A glutamate lay at the heart of the site on the target, a PB1 domain-containing protein from Noctuidae. It belonged to a helix bearing both acidic and hydrophobic side chains, with a strand running alongside.

Target sequence: MPTQLVNQDNHQNDVRVKTVYNGDVMITYINHNINFEEFTQEMVAICRFMPDQVFTMKWVDEEGDPCTISTQLELDEALRLYEINRDSELTVHGVGTAAPQDGAANFHPN

Starting nanobody sequence: DVQLVESGGGLVQPGGSLRLSCAASESSFSGFARAWYRQGPGEQRELVAVILTGGDTIYADSVKGRFTISRDNAKNMVYLLMSNLRPEDTAVYYCNRVASEPWGQGTQVTVSS

Here is the predicted structure of the unmutated complex.
């Protein structure tokens, strides 16, 4: 849990996101109106993806099925279901072709 | 139409403090995470600190506890308060979105006794 948050305890209208990647978990908050480009850059920062790393993002729906977030429409649907189901958090998994903690994997030739 | 102007760098003794500022001219400043990077002599540019859209922050291990990133969305400003500076913090410091182009000119920080 970060102790250095720029903390305003008014996340009432924000979406609580639990991001899981490569054994790490981070809790953050996003605006429900966030667009896909903004969301993607947030996830790149949290997961520490390299600029040329291929990755996908997935969330787990109420039935336990992994659902990809790769477009604005898919992001909108994830956020809509989060609100409708009154979930306490949106769990997002980052899935990369190589883990950032594996130094050799961060420099794939292509 | 994106311009990034870093300032506040300088020469400082070890243990000293500096506050870097970044003016970003873009219409969606508050919608994106903002970051400080640095590049030392002969080194690759590395991420130092991030402030996410919801206000949470992420720091490189080497600066955690010594540096504080902040933002002022009303003024389109990003700041980096650097405390207890060390010679290895010597670098050109840049602000940007995360993993984005273009880059500004940066501001030089030199920590030397």
């Amino acid at each position: 849990m970060p102790t250095q948050l720029v903390n305003q305890d008014n996340h009432q209208n924000d979406v609580r996101v639990k991001t899981v990647y490569n054994g790490d978990v981070m809790i953050t908050y996003i605006n429900h109106n966030i667009n896909f480009e903004e969301f993607t850059q947030e996830m790149v920062a949290i997961c520490r993806f390299m600029p040329d790393q291929v990755f996908t993002m997935k969330w787990v729906d109420e039935e336990g099925d992994p659902c990809t977030i790769s477009t604005q429409l898919e992001l909108d649907e994830a956020l809509r279901l989060y609100e409708i189901n009154r979930d306490s958090e949106l769990t997002v998994h980052g899935v990369g072709t190589a883990a950032p903690q594996d130094g050799a994997a961060n420099f794939h030739p292509n | 139409d994106v311009q990034l102007v870093e300032s506040g760098g300088g020469l400082v003794q070890p243990g000293g403090s500096l506050r870097l500022s970044c003016a970003a001219s873009e219409s969606s400043f508050s919608g994106f995470a903002r970051a400080w990077y640095r590049q030392g002599p002969g080194e690759q540019r590395e991420l130092v600190a991030v402030i996410l859209t919801g206000g949470d922050t992420i720091y490189a291990d080497s600066v955690k506890g010594r540096f504080t990133i902040s933002r002022d969305n009303a003024k389109n400003m990003v700041y980096l308060l650097m405390s207890n500076l060390r010679p290895e913090d010597t670098a050109v410091y840049y602000c940007n979105r995360v993993a984005s182009e273009p880059w500004g000119q940066g501001t030089q920080v030199t920590v030397s006794s």

Residues are numbered sequentially along each chain, not by an antibody scheme. The glutamate, target E42, met the binder's CDR2 loop, while CDR1 and CDR3 touched other parts of the same helix. Each candidate was made from the incumbent, the best design so far, and compared with it. All structures and outcomes came from computation, and none from experiment.

## Candidate 1: I58V

I58V greatly reduced predicted binding. Binder I58, in CDR2, had rested against target M26 and I46, a hydrophobic pair spanning strand and helix. With valine, no reliable complex could be modelled, which suggested that a side chain one carbon shorter could not fill this patch.

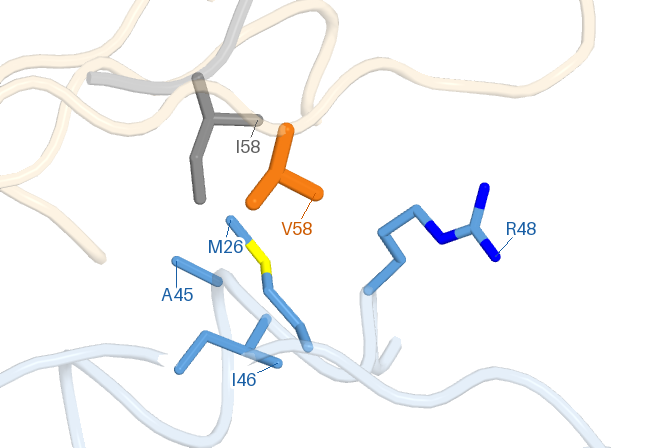
Binder I58V near target M26, A45 and I46, with the old side chain in gray, the new one in orange and target residues in blue. In every panel, a dashed line is a polar contact in that particular model; the text follows the consensus of the predictions, so the two can differ.

## Candidate 2: G31A

The G31A candidate was predicted to bind more weakly. In CDR1, glycine had only grazed target E38, whereas alanine pressed against it and the binder shifted. A methyl group offers little to a carboxylate, and the added contact may not have repaid the movement.

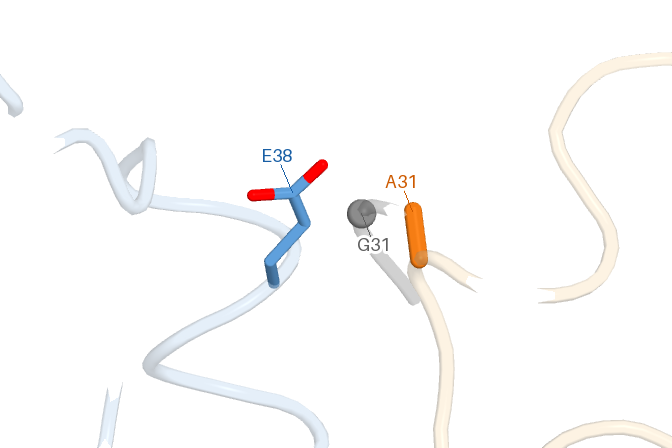
Binder G31A beside target E38.

## Candidate 3: A33Y

A33Y scored far below the incumbent. The small CDR1 alanine had lain just within reach of target E42, and the tyrosine variant had no dependable binding geometry. Its ring probably needed more room than the helix left.

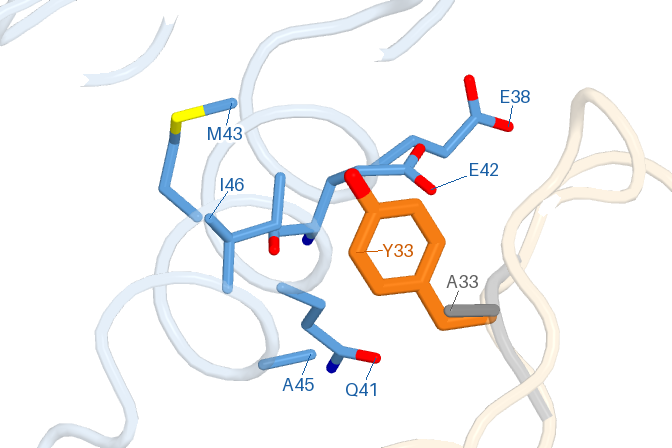
Binder A33Y laid onto the earlier design's pose, near target E38, Q41 and E42.

## Candidate 4: D56E

With D56E, predicted binding was improved. The CDR2 aspartate had leaned on target T28; glutamate kept that contact and, in an adjusted pose, added a hydrogen bond to the backbone of target Y29. Since the charge was the same, the likely advantage was the reach of an extra methylene. This candidate became the incumbent.

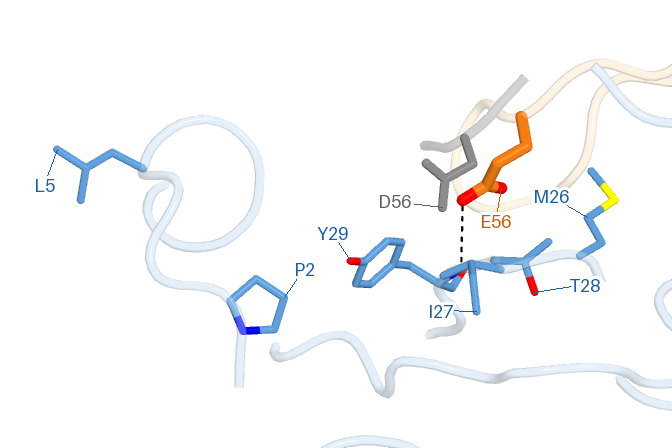
Binder D56E alongside target M26, I27, T28 and Y29.

## Candidate 5: Y59M+A99V

Y59M+A99V left predicted binding essentially unchanged. Neither tyrosine nor methionine at binder position 59 held a steady contact with the target. In CDR3, valine turned alanine's faint touch on target V44 into proper packing, and the pose moved. The pair brought no net benefit and was not kept.

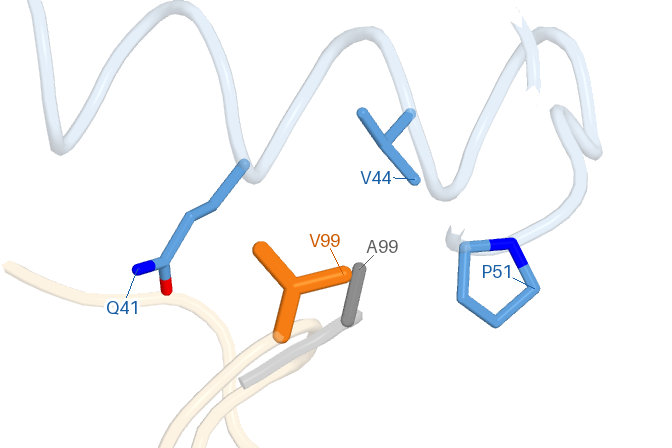
Binder A99V near target Q41, V44 and P51.

## Candidate 6: T53V+G54A

Predicted binding fell sharply with T53V+G54A. Valine retained the backbone hydrogen bond to target E42 but lacked threonine's side-chain bond. Alanine pressed on target Y29, which glycine had hardly reached; the binder shifted, and its V50 left target A45. Crowding at the CDR2 turn was a plausible cause, although the two mutations could not be separated.

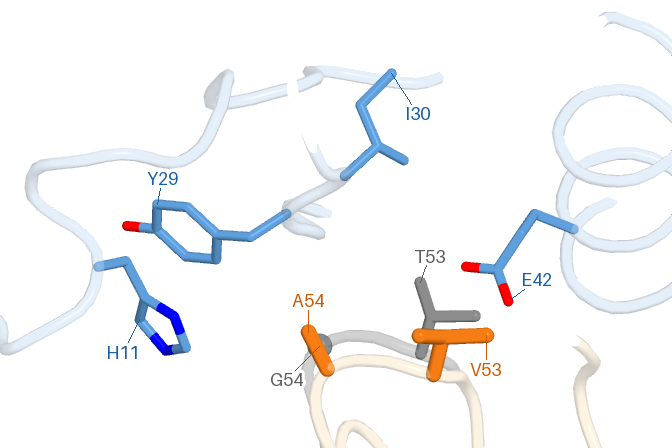
Binder T53V+G54A near target Y29, I30 and E42.

## Candidate 7: G54E

G54E was predicted to bind far more weakly. Where glycine had skimmed target Y29, glutamate lay against the ring and brought its negative charge near target D14. The pose changed, parting binder V50 from target A45 and binder V98 from target V44. Both bulk and repulsion may have unseated the nanobody.

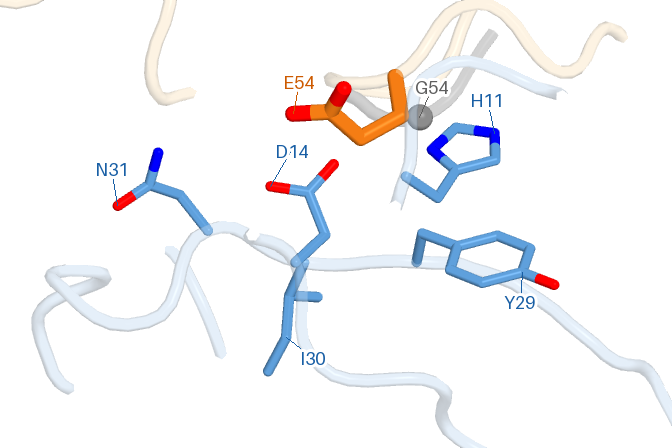
Binder G54E near target H11, D14 and Y29.

## Candidate 8: L52A+R97E

The L52A+R97E candidate fell far below the incumbent. Binder L52 had nestled among target T28, E42 and I46, and binder R97 had formed a salt bridge with target E37. No trustworthy pose remained. Losing the leucine's hydrophobic bulk, setting an acid opposite an acid, or both could have been responsible.

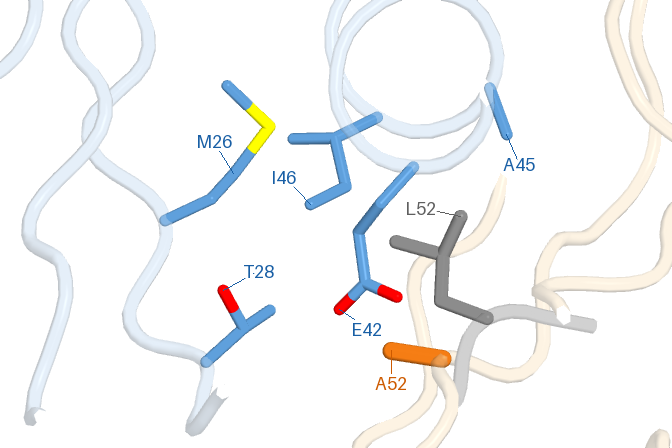
Binder L52A among target T28, E42 and I46.

## Candidate 9: G31K+V98H

G31K+V98H caused a large reduction in predicted binding. Lysine made fuller contact with target E38 than glycine had, but formed no salt bridge. Binder V98 had covered target V44 and A45; in the shifted complex, histidine met Q41 and V44 instead. A polar ring may have suited that nonpolar surface poorly, though neither mutation was tested alone.

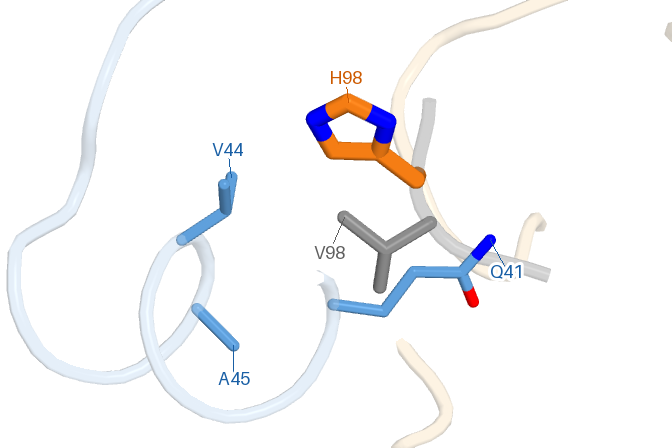
Binder V98H facing target Q41, V44 and A45.

## Candidate 10: G31A+Y59K

For G31A+Y59K, predicted binding was reduced. Alanine again settled against target E38 as the pose moved, while lysine only brushed target R48 from a position that had held no steady contact. The result resembled that of G31A alone, so the alanine may have been enough to explain it.

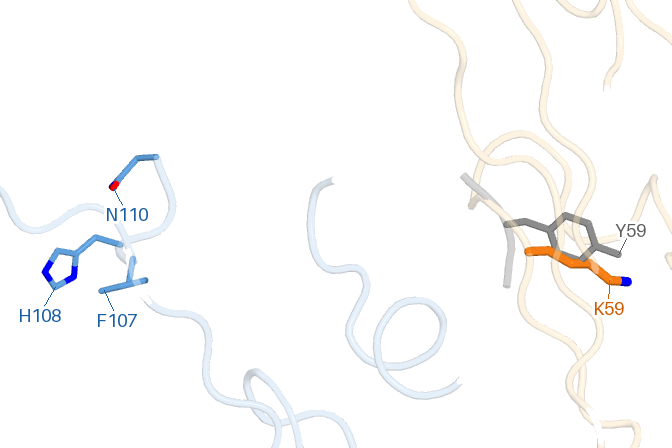
Binder Y59K with target F107, H108 and N110.

## Candidate 11: G54Q+I58L

G54Q+I58L scored far below the incumbent. Glutamine spread over target Y29 and I30, well beyond glycine's reach. Leucine kept isoleucine's contact with target M26 but traded A45 and I46 for F107, and binder V50 also lost A45. The new contacts apparently did not make up for a poorer hold on the helix, whichever mutation caused it.

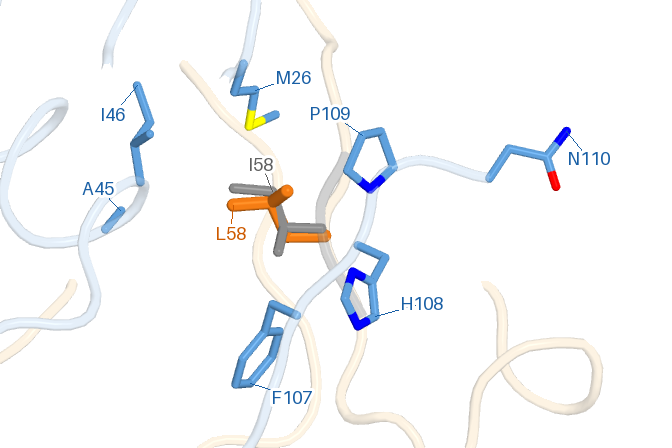
Binder I58L among target M26, A45, I46 and F107.

## Candidate 12: L52K

With L52K, the nanobody was predicted to bind much more weakly. Leucine had bridged target T28, E42 and I46, and no convincing complex emerged with lysine. Despite the nearby glutamate, this spot seemed to call for nonpolar packing, perhaps because burying a charge means stripping it of water.

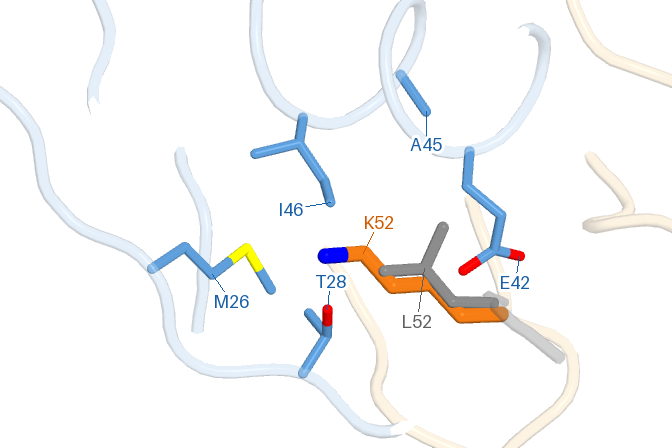
Binder L52K laid onto the earlier design's pose, near target T28, E42 and I46.

## Candidate 13: G31R+A99N

G31R+A99N scored about level with the incumbent. Both original residues had made only glancing contacts. Arginine now formed a salt bridge with target E38, and asparagine hydrogen-bonded to the backbone of target F49 and touched P51. However, binder V50 lost target A45, and binder V98 lost target V44. The gains and losses appeared to cancel, and the D56E design stayed in place.

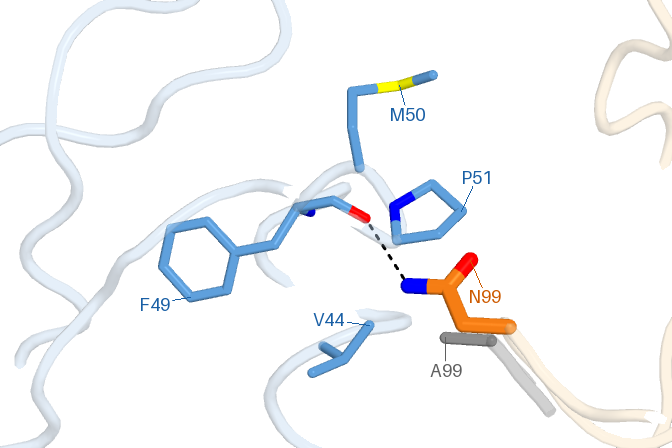
Binder A99N near target V44, F49 and P51.

## Candidate 14: L52R+A99V

Predicted binding was severely reduced by L52R+A99V. The model gave no reliable arrangement to compare with leucine's contacts at target T28, E42 and I46. Because A99V had been tolerated in candidate 5, and lysine alone at position 52 had been similarly disruptive, arginine was the likelier cause.

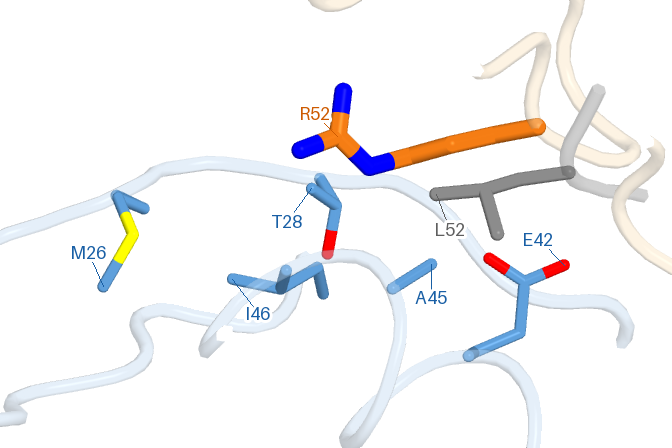
Binder L52R with target T28, E42 and I46.

## Candidate 15: T53A+Y59F

The T53A+Y59F candidate was predicted to bind more tightly. Alanine preserved the backbone hydrogen bond to target E42 while giving up threonine's side-chain bond and packing. Phenylalanine, like tyrosine, made no steady target contact. The pose shifted, but the contacts did not explain the gain, and neither mutation could be credited alone. Both joined D56E in the new incumbent.

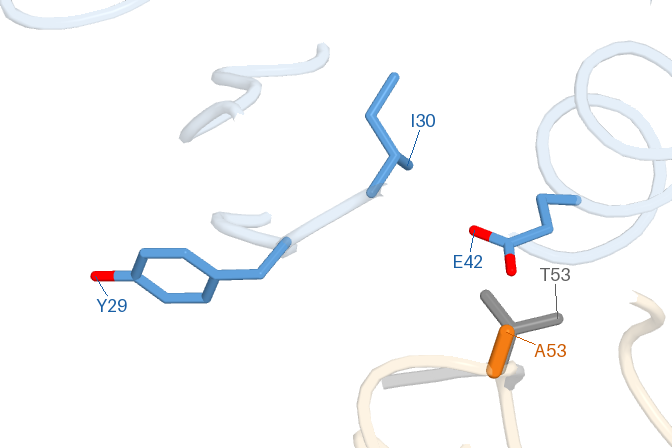
Binder T53A near target Y29, I30 and E42.

## Candidate 16: F32Y

F32Y made no appreciable difference to predicted binding. The CDR1 ring still lay across target E37, E38 and Q41, and its new hydroxyl donated a hydrogen bond to E37. That bond may simply have replaced bonds to water. The incumbent kept its phenylalanine.

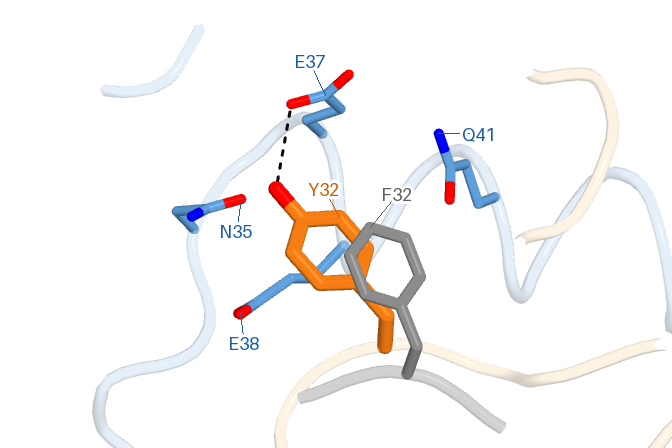
Binder F32Y against target E37, E38 and Q41.

## Candidate 17: E56P+I58M

E56P+I58M scored far below the incumbent. Proline lost glutamate's hydrogen bond to the backbone of target Y29 and only grazed M26 and T28. Methionine kept isoleucine's partners, target M26, A45 and I46, and added F107. As the pose moved, target Q41 exchanged contact with binder V98 for binder R97. The lost hold on the strand was a plausible cause, but methionine could have contributed.

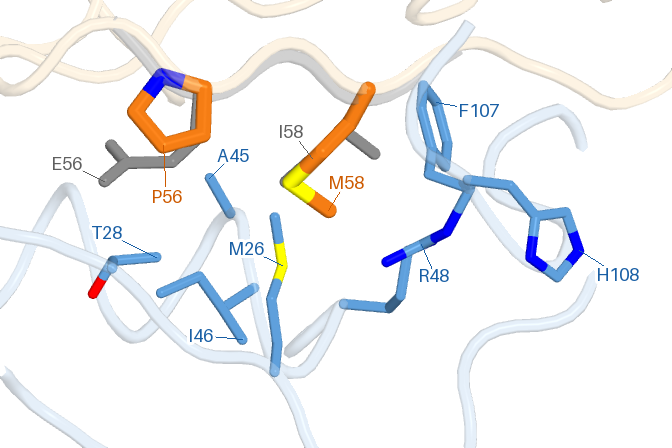
Binder E56P+I58M near target M26, T28, I46 and F107, with the old binder laid onto the new pose.

## The final design

The best design was candidate 15, which carried T53A+D56E+Y59F and was predicted to bind far more tightly than the starting nanobody.

Final sequence: DVQLVESGGGLVQPGGSLRLSCAASESSFSGFARAWYRQGPGEQRELVAVILAGGETIFADSVKGRFTISRDNAKNMVYLLMSNLRPEDTAVYYCNRVASEPWGQGTQVTVSS

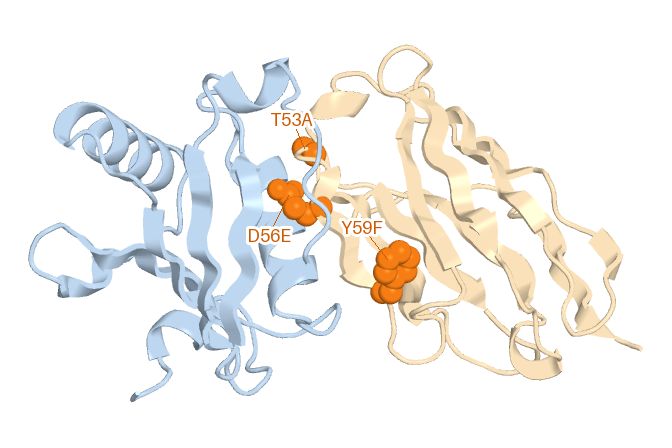
The final complex, with the target in pale blue, the binder in pale orange and the side chains of T53A, D56E and Y59F as orange spheres.

## What the target wanted from a binder

The predictions favored a closely fitted aliphatic center: binder L52 against target T28, E42 and I46, and binder I58 against target M26, A45 and I46. Binder V50 and V98 extended this surface over target A45 and V44. Toward the helix's acidic end, either phenylalanine or tyrosine served at binder position 32, and binder R97 supplied a positive partner for target E37.

In CDR2, the favored polar contacts involved a backbone on one side. Glutamate at binder position 56 was long enough to reach the main chain of target Y29, while position 53 held target E42 through its own backbone and, at least alongside Y59F, needed only alanine.

The predictions argued against a positive charge at binder position 52, a shorter side chain at 58 and a bulky ring at 33. They also favored keeping binder G54, since every candidate that replaced it scored far lower, although only G54E was tested alone. Extra contacts from binder positions 31, 32 and 99 brought no net gain, so preserving the fit across helix and strand appeared to matter more than enlarging the interface.